Q: How does a nanobody grip a site that mixes aromatic and aliphatic side chains with charged groups and backbone available for hydrogen bonding? The target is stonustoxin subunit beta from Clupeocephala, possibly a single domain of it.

Target sequence: MEVIEDQSHPDHPERFDSWVQVLCREGLTGRCYWEVEWRGAVTIGVTYRGITRRGRGYDSLLGFNNKSWSLKCYDDGYTAFYNDSSTVIPLLPSVSTRVGVYVDRPAGSLSFYTVSPGVGGSSHTLTLIHTFSTTFTQEDLLPGFGLYGPGSSVSLCVL

Starting nanobody: QVQLVETGGGLVQAGGSLRLSCVASGGDFSNIAMGWFRQAPGKERDFVAGINWTFGITYYQDSVKGRFTISRDNAKNTVYLQMNSLKPEDTAVYYCKARLLPFYNIDTVYDVWGRGTLVTVSS

Modelled complex:
């Protein structure tokens, strides 16, 4: 996944001047887990393939419509978005720049975790940030990412 | 517990090819990423190639780009390394690494290493 440099962050949370959003091409099946390294202010999300890709409305913004779910990550916390609902997640004891995303399509869950080093050199602790519960349709689900503000970045983790 | 088993190492002349395989087995898990590292005598273990499991995105050390190809078989939880145009400096023990989430312990992600397979490239 390429890192994309972000534009200036909007000065009003309900206004959108412009923003960068990218979707992965491969659809998710069954139970999937992936990790994302982030910096600054970013959105990590999952969307049905049919999300509007053009226009300036909420229909094209991850988490602000009934086709997508998102977690906004910033230095002092997280906010989860689905449609017209939001949940502010209190700051965890340890803030990590790595987030794990777990989709269980049969169970109808989408969960976000912080990922941090555990005790011992070969394990990493997942701490739950938020879970969305829903009945997923048969439509393809895709990971998606968004950037806010200068100096923000997001990329898929590998080994 | 999940185990990684590498196969396909051996002795090959410079310019030759080998295909390494690594199978992840031993439980129910979500595979996050798999890949290959190598360790030449007296050197540290270095990254060679990796594949993000969910998205199929591949990554390569610069010195092997164009010569090595990583691929996967999702159904078998297996990763392959096709090594072409081998050089004496490719001689090393090749280790498979996997990063995975076992479903019996969803609060922990594990890095697992194989025992390694020796590749020797003669002049």
């Amino acid at each position: 996944m390429e890192v994309i440099e972000d534009q200036s962050h909007p000065d009003h949370p309900e206004r959108f001047d412009s923003w960068v959003q990218v979707l992965c091409r491969e659809g998710l099946t069954g139970r999937c887990y992936w990790e994302v390294e982030w910096r600054g202010a970013v959105t990590i999300g999952v969307t049905y393939r049919g999300i509007t890709r053009r226009g300036r409305g909420y229909d094209s913004l991850l988490g602000f419509n009934n086709k997508s779910w998102s977690l906004k990550c910033y230095d002092d916390g997280y906010t989860a978005f689905y449609n017209d609902s939001s949940t502010v997640i209190p700051l965890l004891p340890s803030v990590s720049t790595r987030v794990g995303v777990y989709v269980d399509r049969p169970a109808g869950s989408l969960s976000f975790y912080t990922v941090s080093p555990g005790v011992g050199g070969s394990s990493h602790t997942l701490t739950l940030i938020h879970t969305f519960s829903t009945t997923f349709t048969q439509e393809d689900l895709l990971p998606g990412f968004g950037l806010y503000g200068p100096g923000s970045s997001v990329s898929l983790c590998v080994l | 517990q999940v185990q990684l088993v590498e196969t396909g190492g051996g002795l090959v002349q410079a310019g030759g090819s080998l295909r390494l395989s690594c199978v992840a087995s031993g439980g129910d898990f979500s595979n996050i990423a798999m890949g290959w590292f190598r360790q030449a005598p007296g050197k540290e273990r270095d990254f060679v190639a990796g594949i993000n499991w969910t998205f199929g995105i591949t990554y390569y050390q610069d010195s092997v780009k164009g010569r090595f190809t990583i691929s996967r078989d999702n159904a078998k939880n297996t990763v392959y390394l096709q090594m072409n145009s081998l050089k004496p400096e490719d001689t090393a023990v090749y280790y498979c690494k996997a990063r995975l989430l076992p479903f019996y312990n969803i609060d922990t992600v594990y890095d697992v290493w194989g025992r390694g397979t020796l590749v020797t490239v003669s002049s």

A: It has to cover the nonpolar surfaces while giving partners to the polar groups it buries. The structures and outcomes here are all model predictions, so experiments might show something different. Numbering is sequential along each chain, with no antibody scheme, and every change is in the nanobody.

Q: In CDR3, Arg99 forms a salt bridge with target Glu35 and rests against target His124, near the like charge of target Arg98. What does arginine 99 to threonine do?

A: Predicted affinity falls, and no reliable pose emerges. Threonine is short and uncharged, so it probably forfeits the salt bridge.

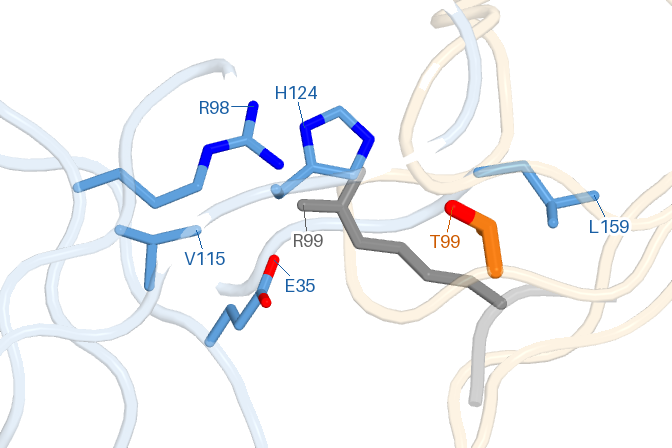
Arginine 99 to threonine, overlaid on the parent pose near target Glu35, Arg98 and His124, with the old side chain gray, the new one orange and target residues blue. Only one of the repeated predictions is pictured each time, with dashes for its possible hydrogen bonds; a bond that most other predictions lack is treated as absent in the text.

Q: Val109, in the same loop, lies against target Tyr33, His124 and Leu126, and its backbone bonds to that of His124. What about valine 109 to isoleucine?

A: That is predicted to be neutral, and the parent sequence stays. Isoleucine keeps the same contacts, so the extra carbon seems to fit without adding much.

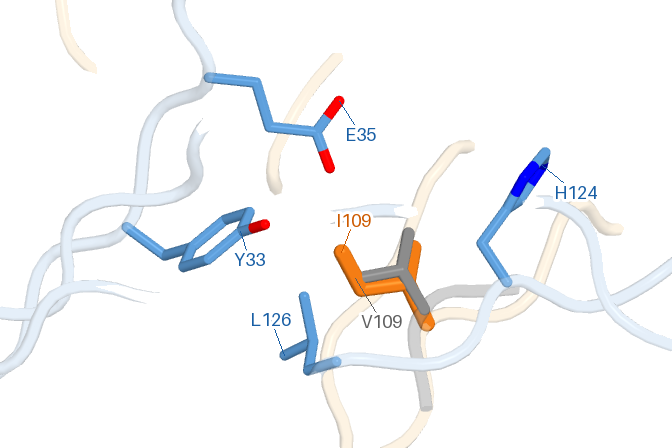
Valine 109 to isoleucine, beside target Tyr33, His124 and Leu126.

Q: And valine 109 to histidine, among those same neighbors?

A: It is expected to hurt badly, leaving the pose uncertain. A polar ring probably fits poorly where branched hydrocarbons sit comfortably.

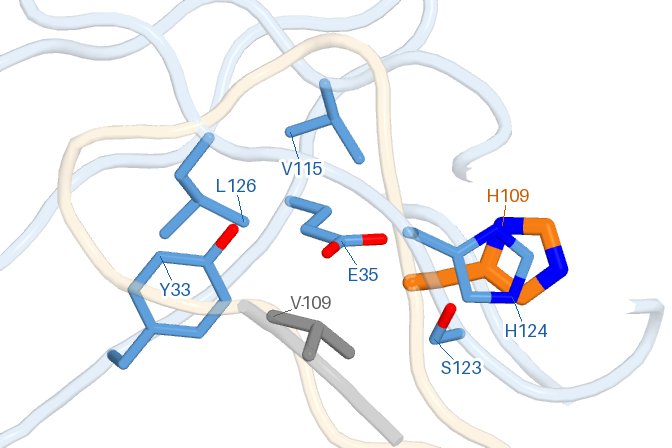
Valine 109 to histidine, overlaid on the parent pose near target Tyr33, His124 and Leu126.

Q: Asp28 in CDR1 forms a salt bridge with target Arg31. Suppose aspartate 28 to histidine accompanies valine 109 to glutamine?

A: The pair is predicted to be deleterious, with no dependable pose. Either the lost charge or an amide in nonpolar surroundings could be responsible.

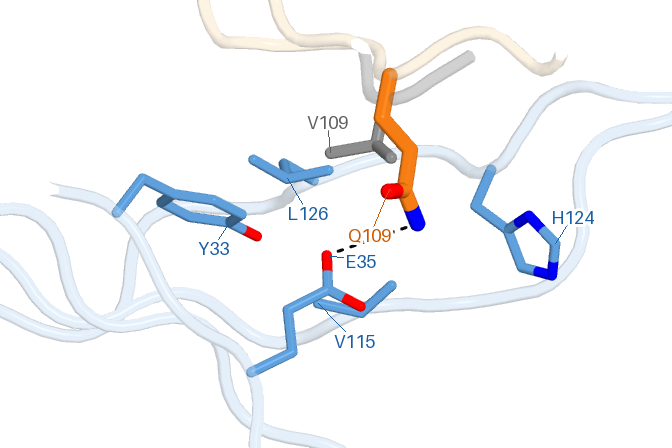
Valine 109 to glutamine, near target Tyr33, His124 and Leu126.

Q: Phe55 in CDR2 nestles among target Cys24, Trp34, Pro143 and Leu156. How does phenylalanine 55 to histidine fare?

A: Predicted affinity falls steeply, and the placement becomes unreliable. This hydrophobic cluster probably offers little to a smaller ring with polar nitrogens.

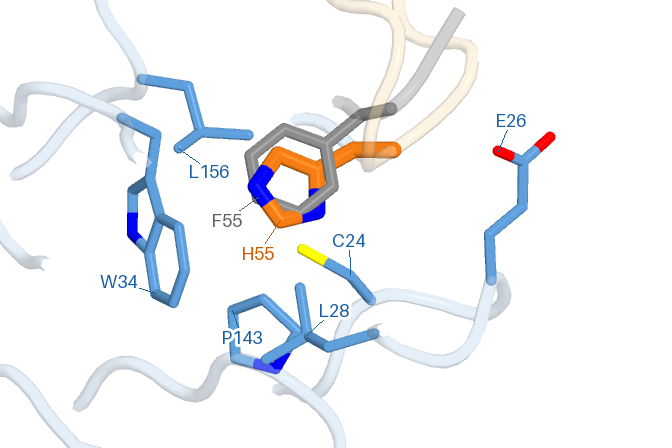
Phenylalanine 55 to histidine, among target Cys24, Trp34, Pro143 and Leu156.

Q: In CDR3, Asp107 makes a backbone hydrogen bond with target Leu126, and Tyr110 leans on target Ser123. What if arginine 99 to threonine joins aspartate 107 to tryptophan and tyrosine 110 to threonine?

A: This variant is predicted to be strongly deleterious and has no convincing pose. Thr99 is already unfavorable alone, and the other two cannot be judged separately.

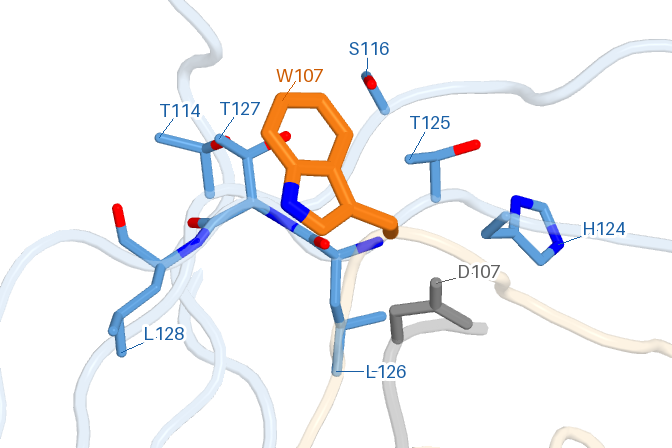
Aspartate 107 to tryptophan, overlaid on the parent pose near target Thr125 and Leu126.

Q: Returning to the residues facing target Arg31 and Trp34, what about aspartate 28 to threonine with phenylalanine 55 to tyrosine?

A: Together they are expected to hurt, and the pose is unresolved. Losing the salt bridge or burying a hydroxyl could explain it.

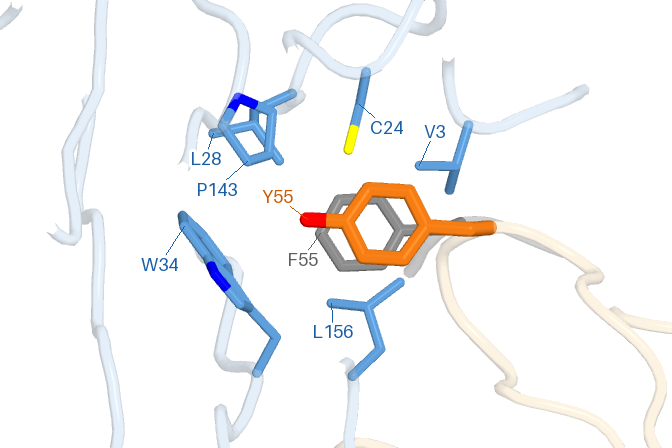
Phenylalanine 55 to tyrosine, among target Cys24, Trp34, Pro143 and Leu156.

Q: Ile32 in CDR1 contacts target Tyr33, while Ile57 in CDR2 grazes target Leu156. What comes of isoleucine 32 to leucine, isoleucine 57 to methionine and aspartate 107 to asparagine?

A: Predicted affinity falls, without a trustworthy pose. The changes are chemically mild, and the contacts do not explain the loss.

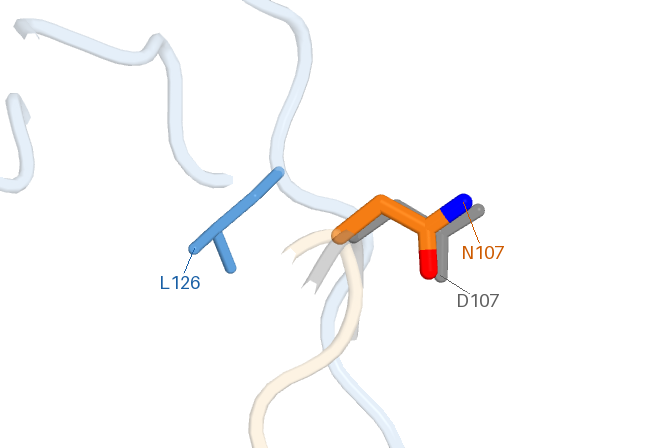
Aspartate 107 to asparagine, beside target Leu126.

Q: Leu101 in CDR3 also touches target Tyr33. What about leucine 101 to glutamine, with tyrosine 110 to tryptophan beside target Ser123?

A: The combination is predicted to be deleterious, and its placement is doubtful. Glutamine may cover the target's ring less well, or tryptophan may be too bulky.

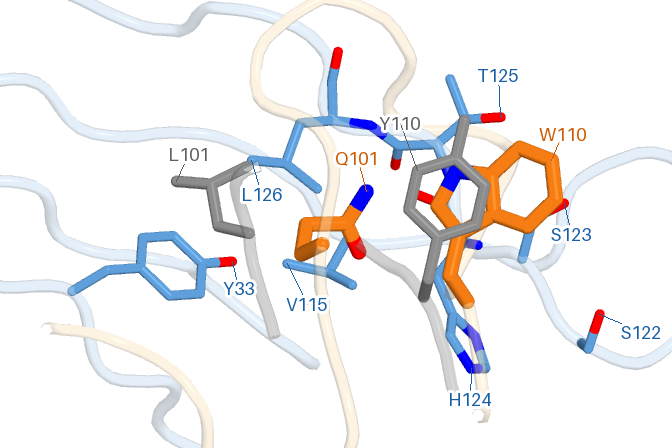
Leucine 101 to glutamine and tyrosine 110 to tryptophan, overlaid on the parent pose near target Tyr33 and Ser123.

Q: Thr54 in CDR2 hydrogen bonds to the backbone of target Tyr33, and Thr108 in CDR3 brushes target Ser123, His124 and Leu126. Consider threonine 54 to proline with threonine 108 to proline.

A: They are expected to hurt severely, and no clear pose results. Proline restricts the backbone and lacks an amide hydrogen, so either loop might be distorted.

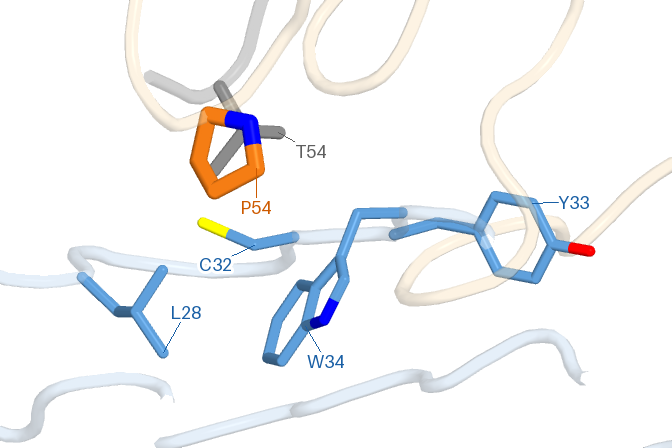
Threonine 54 to proline, overlaid on the parent pose near target Cys32, Tyr33 and Trp34.

Q: Tyr59, by CDR2, rests on target Val158. How about tyrosine 59 to isoleucine, alongside isoleucine 32 to tyrosine and threonine 108 to phenylalanine?

A: Predicted affinity falls, and the arrangement is uncertain. Removing one ring and adding two may spoil the fit, though no single change can be blamed.

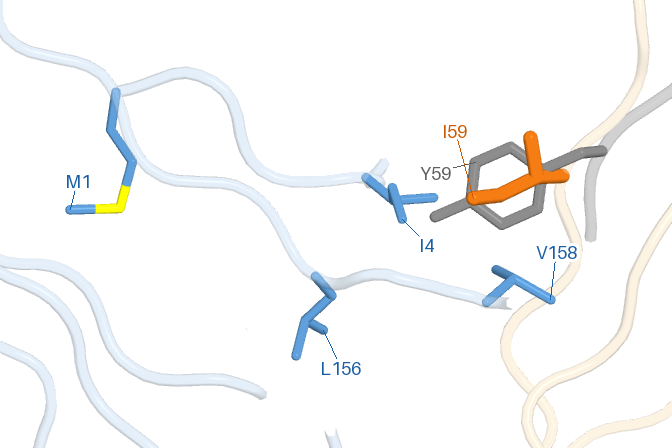
Tyrosine 59 to isoleucine, near target Met1, Leu156 and Val158.

Q: What does arginine 99 to glycine do opposite target Glu35?

A: It is predicted to be highly deleterious, with no reliable pose. Like threonine, glycine cannot form the salt bridge, and it may also loosen the loop.

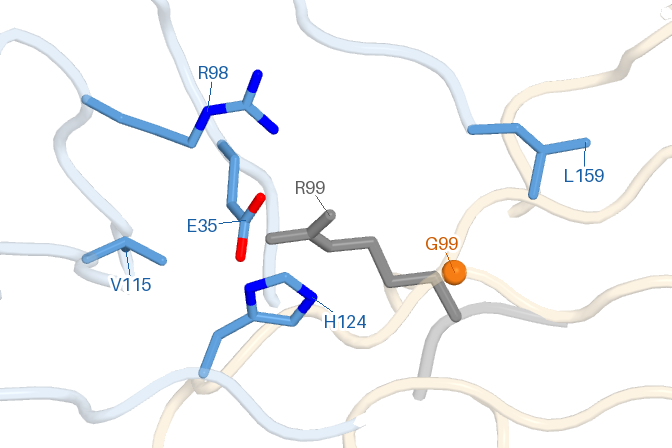
Arginine 99 to glycine, overlaid on the parent pose near target Glu35, Arg98 and His124.

Q: Gly35, by CDR1, hardly reaches target Leu159, while Phe103 in CDR3 lies against target Arg31 and Tyr102. What about glycine 35 to aspartate with phenylalanine 103 to lysine?

A: Predicted affinity falls sharply, and the pose is unsettled. Aspartate may bury a charge in a tight space, and lysine may be repelled by the target's arginine.

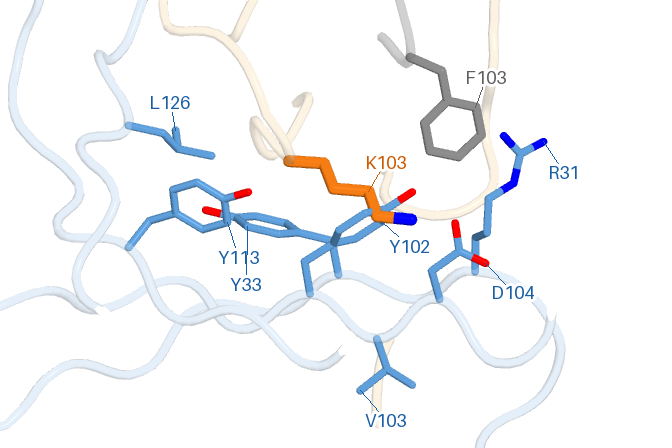
Phenylalanine 103 to lysine, overlaid on the parent pose near target Arg31 and Tyr102.

Q: Take the residues bonded to the backbones of target Tyr33 and Leu126. How does threonine 54 to valine fare with aspartate 107 to threonine?

A: The pair is predicted to be beneficial and becomes the parent sequence. Val54 gives up the hydrogen bond and packs against target Cys32, while Thr107 keeps its backbone bond. Nanobody Ile106 gains target Tyr113, though Ile32 slips from target Tyr33 and Ala33 from target Leu159. Nonpolar packing may outweigh the lost bond, but neither change is isolated.

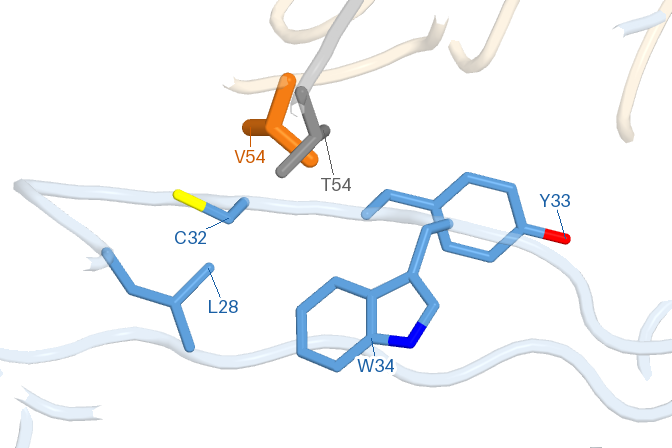
Threonine 54 to valine, beside target Cys32, Tyr33 and Trp34.

Q: Ala33 in CDR1 now only skims target Val158 and Leu159. What about alanine 33 to valine?

A: Predicted affinity rises greatly, and the change joins the parent sequence. Valine packs against both residues, its two extra methyl groups probably filling a gap at the target's C-terminal end. Among other shifts, nanobody Asp28 and Ile32 regain target Arg31 and Tyr33, respectively.

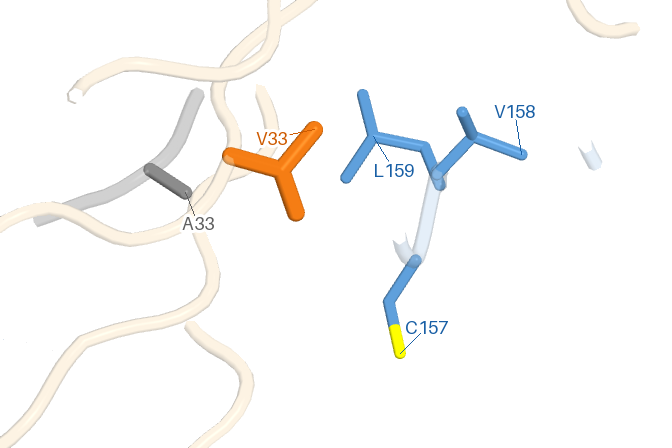
Alanine 33 to valine, beside target Val158 and Leu159.

Q: Ser30 in CDR1 hydrogen bonds to the backbone of target Tyr33. Asn52 in CDR2 bonds to that of target Cys157 and touches target Leu156. What happens with serine 30 to isoleucine, asparagine 52 to valine and phenylalanine 103 to leucine?

A: The trio is expected to help and is carried forward. Ile30 spreads across target Arg31, Cys32, Tyr33 and Tyr102, Leu103 retains target Arg31 and Tyr102, and Val52 makes only slight contact. Broader packing plausibly offsets two lost hydrogen bonds, but the credit cannot be divided.

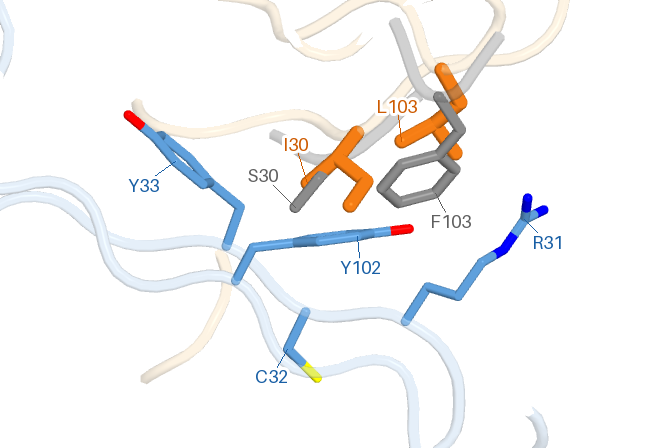
Serine 30 to isoleucine and phenylalanine 103 to leucine, near target Arg31, Cys32, Tyr33 and Tyr102.

Q: Arg99 still pairs with target Glu35, and Thr108 remains at the fringe near target His124. What about arginine 99 to tryptophan with threonine 108 to tyrosine?

A: This is predicted to be strongly deleterious, with no credible pose. Tryptophan's bulk probably cannot replace the charge, though the tyrosine may contribute too.

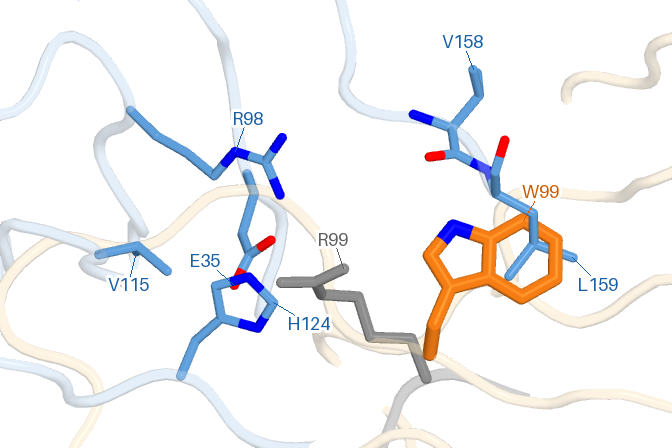
Arginine 99 to tryptophan, overlaid on the parent pose near target Glu35, Arg98 and His124.

Q: Ile106 in CDR3 contacts target Tyr102 and Tyr113, and Ile32 contacts target Tyr33. Suppose isoleucine 106 to proline and isoleucine 32 to methionine accompany arginine 99 to tryptophan?

A: Predicted affinity falls a long way, and the pose is again doubtful. The missing salt bridge is a likely factor, and proline may also bend CDR3.

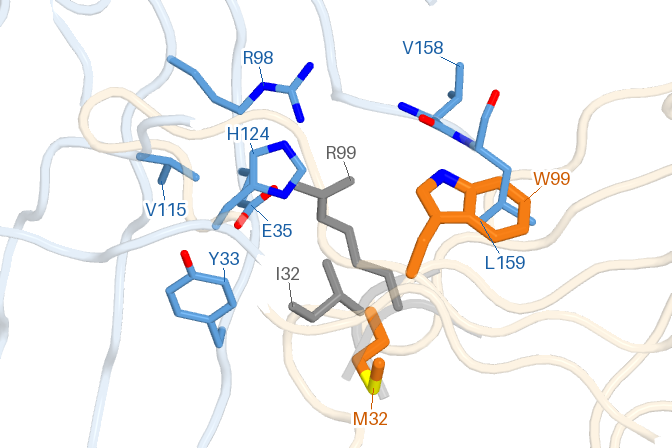
Arginine 99 to tryptophan and isoleucine 32 to methionine, overlaid on the parent pose near target Tyr33 and Glu35.

Q: Which design comes out best overall?

A: The one carrying Ile30, Val33, Val52, Val54, Leu103 and Thr107. It has a confidently modelled interface and is predicted to bind far better than the start.

Final nanobody: QVQLVETGGGLVQAGGSLRLSCVASGGDFINIVMGWFRQAPGKERDFVAGIVWVFGITYYQDSVKGRFTISRDNAKNTVYLQMNSLKPEDTAVYYCKARLLPLYNITTVYDVWGRGTLVTVSS

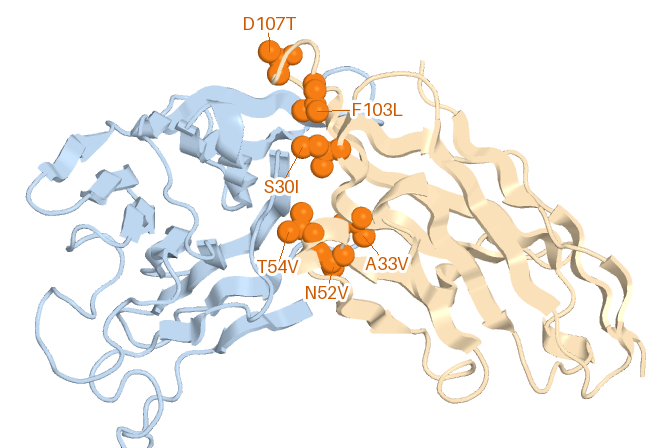
The final complex, with the target pale blue, the nanobody pale orange and side chains that differ from the start as orange spheres.

Q: What does this target want from a binder?

A: The predictions favor nonpolar packing around an anchoring salt bridge. The clearest single-change evidence supports Arg99 opposite target Glu35, Phe55 in the cluster around target Trp34, Val33 against target Val158 and Leu159, and valine or isoleucine at 109.

Combined changes suggest keeping Asp28 opposite target Arg31 and placing aliphatic side chains at 30, 32, 54, 101, 103 and 106, around target Cys32, Tyr33 and Tyr102. The backbone at nanobody positions 107, 109 and 111 bonds to target Leu126, His124 and Ser122, respectively, and is probably worth preserving.

The predictions disfavor removing the arginine at 99 or putting histidine at 55 or 109. Less certainly, they argue against prolines in the contact loops and new charges at 35 or 103.